Editing a minibinder against an archaeal AIG2-like protein

The target is a gamma-glutamylcyclotransferase AIG2-like domain-containing protein from a Thermococci archaeon, possibly one domain of it: MIGNRVRGRRKTKCRNFLFMERLREELRLNKLFVYGTLKRGEKRHFCLENSKYIGKASVTGFELFYYIFGYPVLYKNSESKKKIWGEVFLVSDKVLNRIRSLELKAGYKEDEQNGMIFFYKENYKKDRHLLLPISEYTSKKEEAWRRKLLKRRKRTGRNLD

The starting binder has 63 residues: MSPLGRIISKMSDEEIDALGDFMVEQGEKTLEAMAKTGSVLTYDEMADKIRVILYVLEELMKF

Folding the sequences together gives this model.
């Protein structure tokens, strides 16, 4: 006769095993910090489809700009104490590797701060007059930022004469 | 054998099952809390709780 103890332990082990796989799956996810077009409501957010939003956060040692040609760019500046605000997502290895591939091909570098992975440019060589410093990107402000850049560029263009 | 394994080896089947039930309950509460919008710091603390729960469940699986 098979005792109740054996059946109970078999059921508990299966339940425990399945639950452990759920927990491991949660821990396999990567924290991705996004500050531009990957944010919720922005142009490229579809790349994070099925990823979990877990909150807002900031990174330091960087500067965020709006580039006149229509996108935000994050540049490393180890002396900057400005907080750059963005969103944090839990992403699978598959999603992270896809984003990593796209960002590296575009010339971005990978960094990590407080367990969050993010992508940045090392230097903005001679393009500073095309960049407007911002603390947080939103597509809602692009028109105002573009107008401000055009006004500033006209003033600096006189100096290039 | 780990120190936790030595403790579990002396438990009855009913005590082992009860500990498993408790760990699963704590894990479910933690996963539910993680699904809510929160700060990165709160997420890290909950992930640490998940690691402890996993450790205990892994030891229970040996028995």

The site centres on a target helix bearing Phe19, Met20, Leu23 and Leu27, a hydrophobic stripe bordered by Arg15, Arg24 and Glu26. The binder lays its second and third helices along it, reaching a target loop around Arg9 at one end and strands carrying Lys31, Ile54 and Leu90 at the other. All structures and outcomes here are computed rather than measured.

1. Ile16Arg, in the binder's second helix, is predicted to be helpful and becomes the running best. The isoleucine only grazes target Arg9, and the arginine has no steady partner. The gains lie elsewhere: binder Ser39 and Val40 now form backbone hydrogen bonds with the backbone of target Ile54, and Val40 packs against that residue. The benefit may therefore be indirect, through how the binder sits.

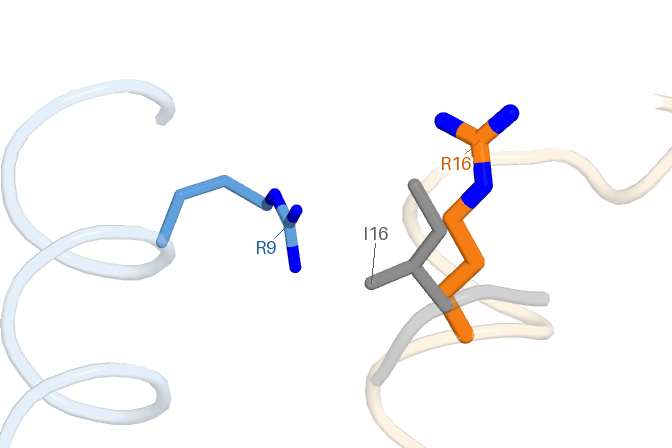
Ile16Arg near target Arg9, with the old side chain gray, the new one orange and the target blue. In every panel, a dashed line is a polar contact in that particular model; the description keeps to bonds found in a majority of the models.

2. Tyr43Lys, in the third helix, is predicted to be severely damaging. The tyrosine hydrogen-bonds to target Glu26 and rests on target Ile54 and Leu90. Lysine instead engages target Asn30 and Glu112 in a shifted pose, and the backbone pairing from step 1 disappears. A flexible, charged chain probably cannot replace a ring that covers hydrophobic surface while positioning a hydroxyl.

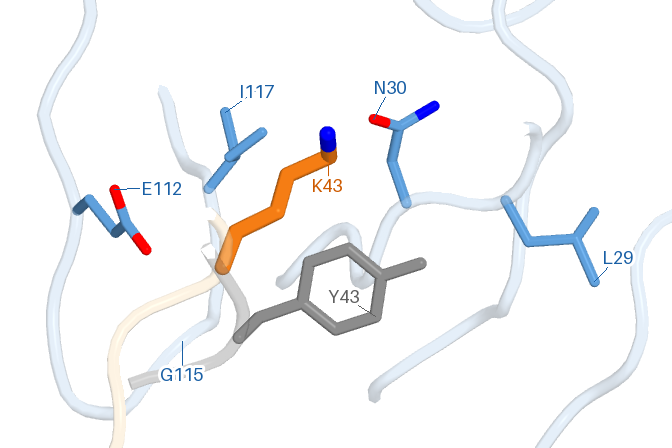
Tyr43Lys with target Leu29, Asn30 and Glu112, the old binder superimposed on the new pose.

3. Asp21Glu is predicted to be harmless but brings no gain, so it is not kept. The aspartate, in the second helix, forms a salt bridge with target Arg15, whereas the longer glutamate finds no lasting contact. That bridge apparently contributes little.

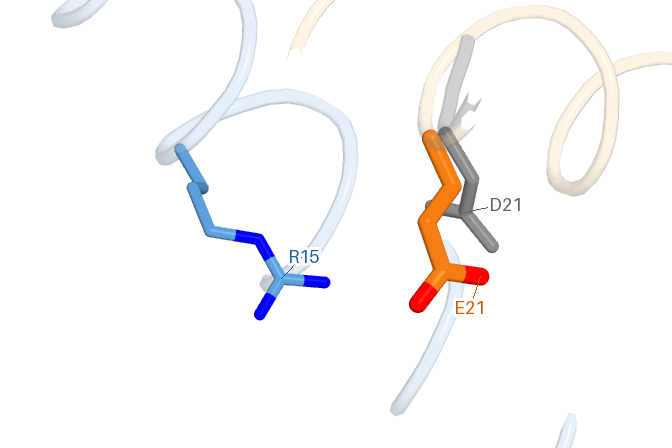
Asp21Glu beside target Arg15.

4. Val24Ile is predicted to be tolerated, leaving the running best unchanged. Valine lies against target Arg15 and Phe19, and the extra carbon extends its reach to target Asn16. Binder Asp17 and Leu57 meanwhile lose packing on target Thr12 and Asn16, respectively, so the changes may cancel.

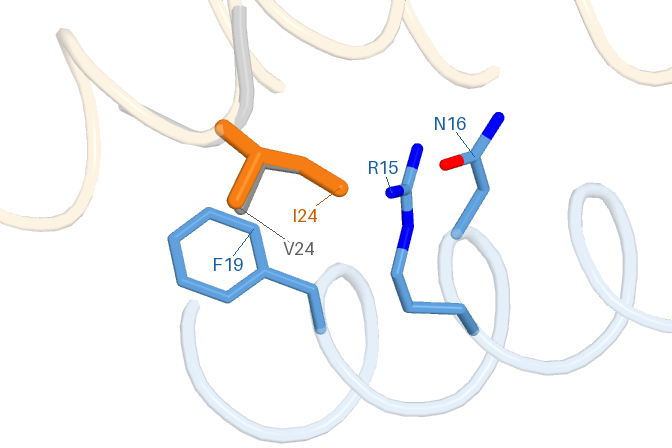
Val24Ile with target Arg15, Asn16 and Phe19.

5. Ser39Thr, in the loop between the binder's second and third helices, is predicted to be neutral, and serine stays. Both residues bond to target Ile54 backbone to backbone, an interaction that needs no particular side-chain group.

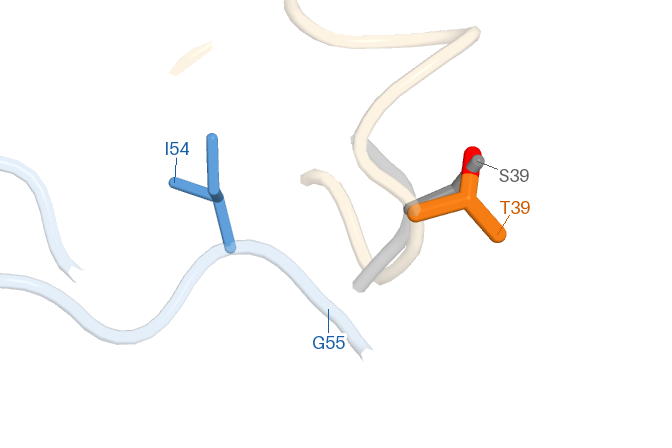
Ser39Thr beside target Ile54 and Gly55.

6. Together, Leu54His and Leu57Ile are predicted to destabilize the complex greatly. Binder Leu54 sits against target Met20, Leu23 and Arg24; histidine loses Arg24, and binder Glu58 loses its salt bridge to that arginine. Binder Ile57 retains target Asn16 and Met20 and adds Phe19. A polar ring on the hydrophobic stripe is a plausible cause, but this step does not separate the edits.

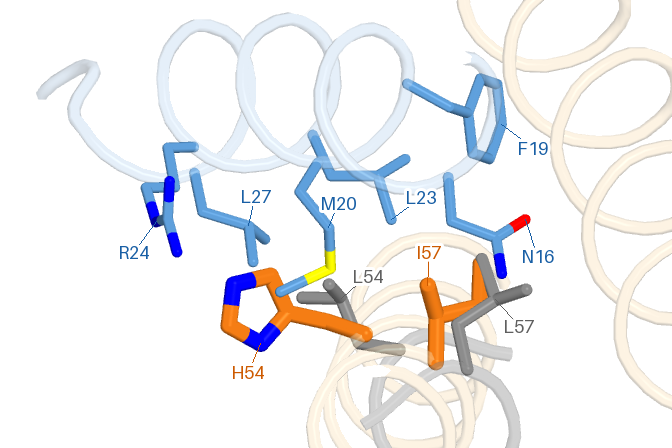
Leu54His and Leu57Ile facing target Asn16, Phe19, Met20, Leu23, Arg24 and Leu27.

7. Glu28Met, in the second helix, is predicted to be harmful. Either side chain lies against target Phe19, so methionine might seem the more natural partner. Yet binder Ser39 and Val40 lose their hold on target Ile54. That loss may account for the result, though the local contacts do not explain why it happens.

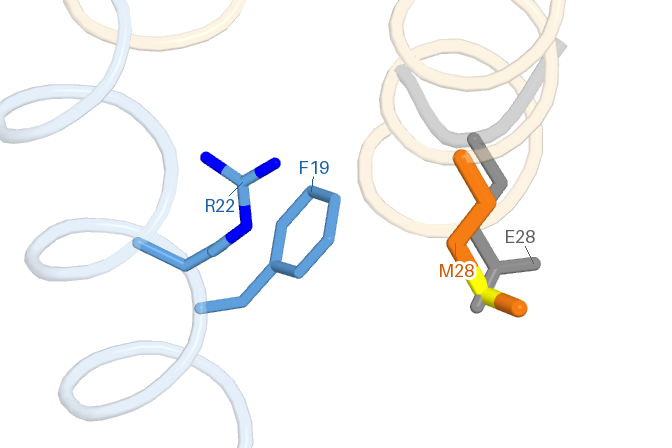
Glu28Met with target Phe19 and Arg22.

8. The paired loop edits Thr37Trp and Ser39Phe are predicted to be damaging. Threonine brushes target Lys52 and Tyr53, while tryptophan settles on nothing; phenylalanine keeps the backbone bond to target Ile54. The rings add hydrophobic bulk without new packing, which may be the cost, but neither can be blamed alone.

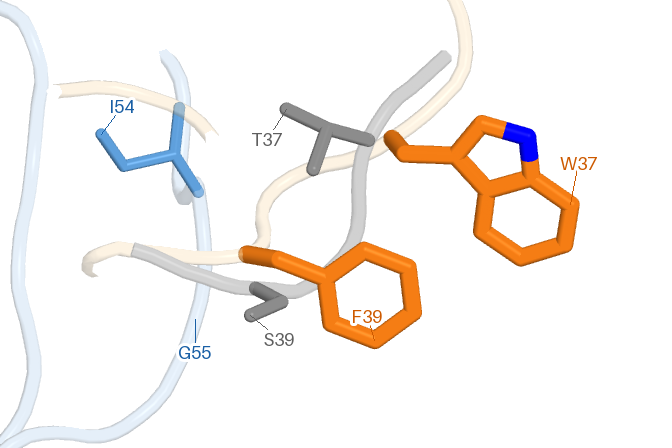
Thr37Trp and Ser39Phe near target Ile54 and Gly55.

9. Val40Asp, at the start of the third helix, is predicted to destabilize the complex. Valine pairs with the backbone of target Ile54 and nestles against target Ile54, Gly55 and Val88. Aspartate keeps none of this, and binder Ser39 loses its backbone bond too. The cost of stripping water from a carboxylate probably keeps it off this nonpolar patch.

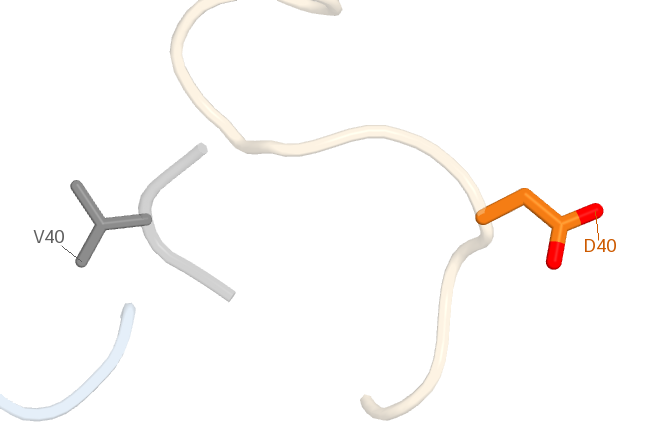
Val40Asp, with the old binder overlaid on the new pose and no target residue near enough to draw.

10. Met61Asp, near the end of the third helix, is predicted to be advantageous and joins Ile16Arg in the running best. Both residues contact target Met20. Binder Leu57 gains target Phe19, while binder Asp17 loses its packing on target Thr12. An acid may suit the basic surroundings, including target Lys13, although no new salt bridge appears.

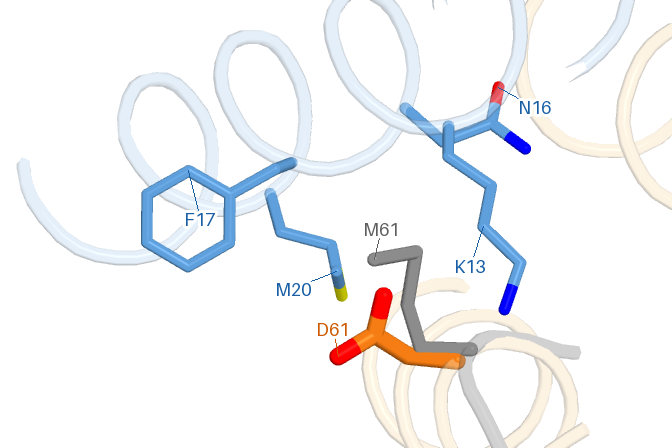
Met61Asp with target Lys13, Asn16, Phe17 and Met20.

11. Combining Ala35Lys with Tyr43His is predicted to be very harmful. The backbone hydrogen bond between binder Ala35 and target Lys52 goes, as do the tyrosine's contacts with target Glu26, Ile54 and Leu90. Neither replacement finds a steady partner. This agrees with step 2 on the value of tyrosine, but the lysine may share responsibility.

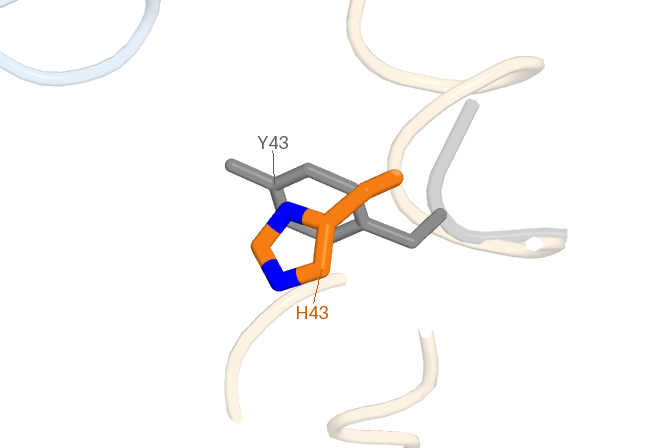
Tyr43His, with the old binder superimposed on the new pose and no target residue within drawing range.

12. Leu54Gln is predicted to destabilize the complex severely. Leucine's packing against target Met20, Leu23 and Arg24 gives way to glancing contacts with these and target Leu27. Glutamine is similar in size, but its amide seeks hydrogen bonds that this largely hydrophobic surface probably cannot supply.

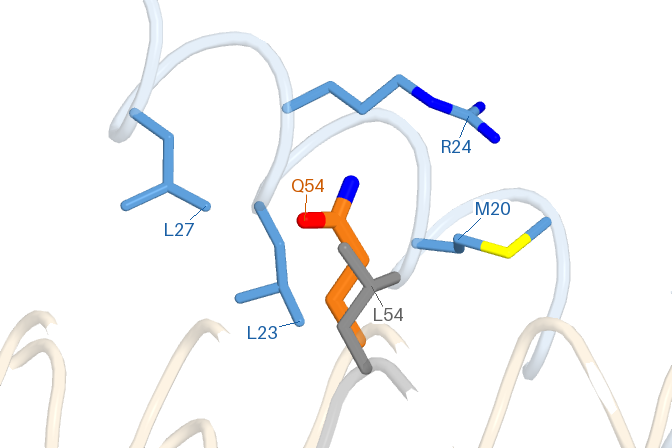
Leu54Gln facing target Met20, Leu23, Arg24 and Leu27.

13. Glu28Ile with Tyr43His is predicted to be highly damaging. In the running best, the glutamate contacts target Phe19 and the tyrosine spans target Glu26, Ile54 and Leu90. The edited binder cannot be placed reliably, so there are no new contacts to interpret and no way to divide the blame.

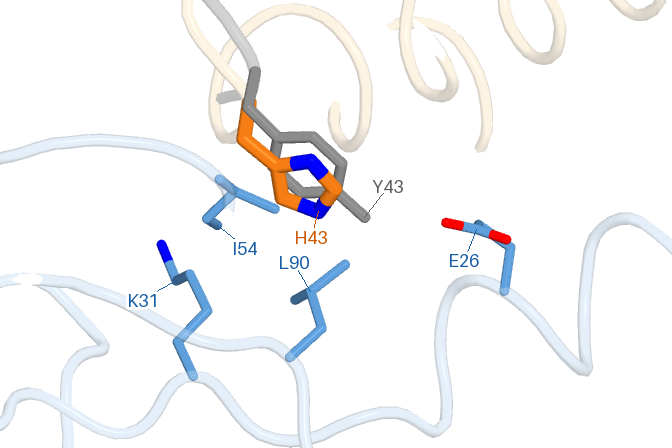
Tyr43His with target Glu26, Lys31, Ile54 and Leu90.

14. Met34Gln, late in the second helix, is predicted to be strongly harmful. Methionine lies against target Glu26, and glutamine does not maintain that contact. Binder Asp13, Val24 and Ser39 also lose contacts, with target Arg9, Arg15 and Ile54, respectively. Although its partner is charged, methionine seems to provide nonpolar packing that helps seat the binder.

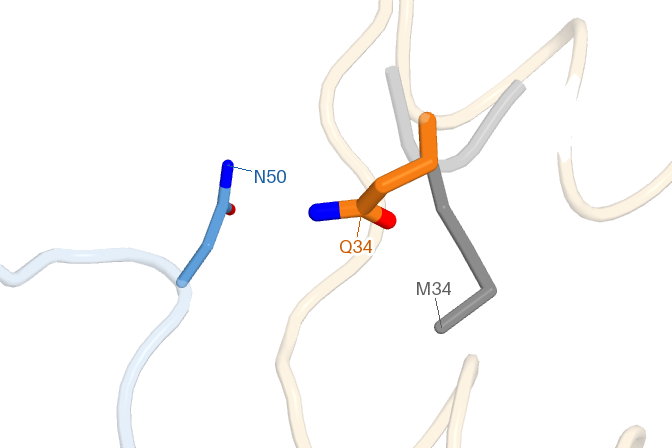
Met34Gln with target Asn50, the old binder overlaid on the new pose.

15. Leu54Ile is predicted to be harmful, though less so than glutamine. Isoleucine keeps target Leu23 and Arg24 but loses Met20, as does binder Asp61, and binder Leu57 leaves target Phe19. Shape appears to matter as well as hydrophobicity: branching closer to the backbone may fit this surface less well.

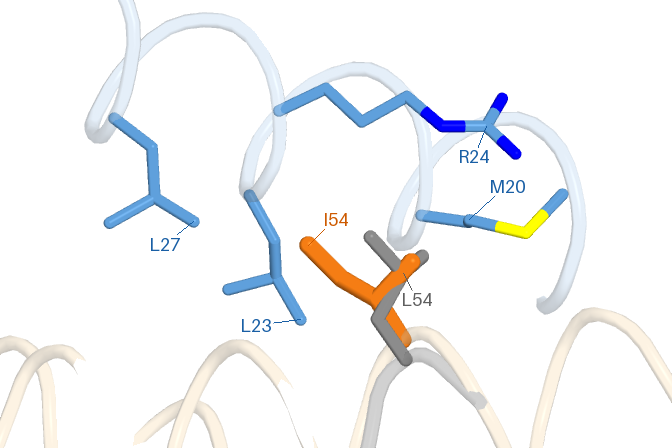
Leu54Ile facing target Met20, Leu23, Arg24 and Leu27.

16. Asp13Asn and Leu41Lys together are predicted to stabilize the complex, and both enter the running best. Aspartate packs against target Arg9, which asparagine only skims, and binder position 41 has no steady target contact before or after. Lysine may suit a solvent-facing position better than leucine, but the contacts neither explain the gain nor assign it to one edit.

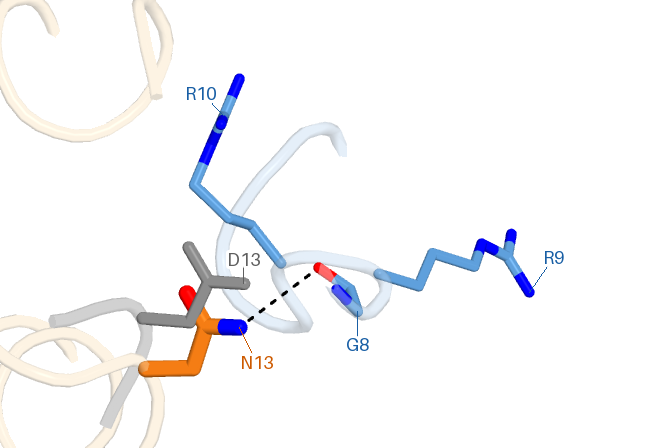
Asp13Asn near target Gly8, Arg9 and Arg10.

17. Arg16Asn is predicted to be harmless, with no advantage, so arginine stays. Arginine has no persistent target contact, and asparagine just grazes target Arg9. This suggests that the gain in step 1 owes more to replacing isoleucine with a polar residue than to arginine itself.

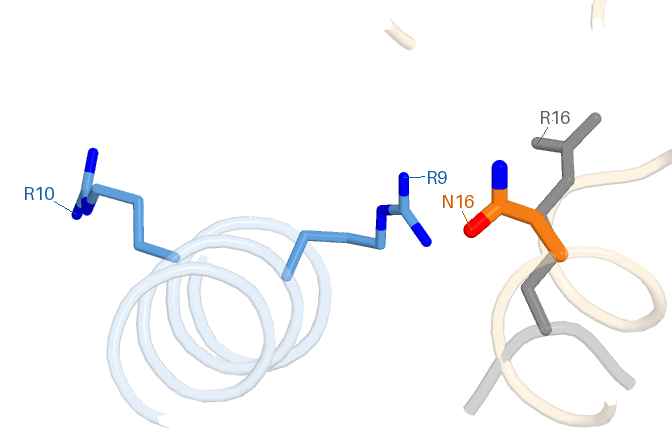
Arg16Asn near target Arg9 and Arg10.

The best design overall comes from step 16 and carries Asp13Asn, Ile16Arg, Leu41Lys and Met61Asp. It is predicted to be far better than the start, with a confidently modelled interface.

Its sequence is: MSPLGRIISKMSNEERDALGDFMVEQGEKTLEAMAKTGSVKTYDEMADKIRVILYVLEELDKF

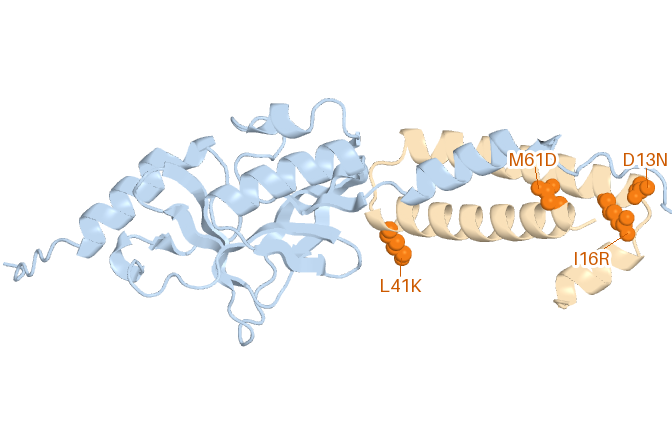
The final complex, with the target pale blue, the binder pale orange and side chains that differ from the start as orange spheres.

The predictions favor a binder that covers the target's hydrophobic helix while holding the neighbouring strand. Binder Val24, Leu31, Ile50, Leu54 and Leu57 cover the stripe from target Phe19 to Leu27. Binder position 54 does best with leucine, worse with isoleucine and far worse with glutamine. Beside target Glu26, the preferred binder residues are Met34, for packing, and Tyr43, which hydrogen-bonds there while packing against target Ile54 and Leu90. At the strand, binder positions 39 and 40 supply backbone hydrogen bonds, with serine or threonine accepted at 39 and nonpolar valine preferred to aspartate at 40.

Around this core, the predictions favor polar residues at binder positions 16 and 61, and Asn13 with Lys41 as a pair. The salt bridge from binder Asp21 looks dispensable, while those from Asp44 and Glu58 to target Lys31 and Arg24 are not tested directly. The binder changes to avoid are polar or charged replacements at 34, 40 and 54, loss of Tyr43, methionine in place of Glu28, and paired bulky aromatics at 37 and 39.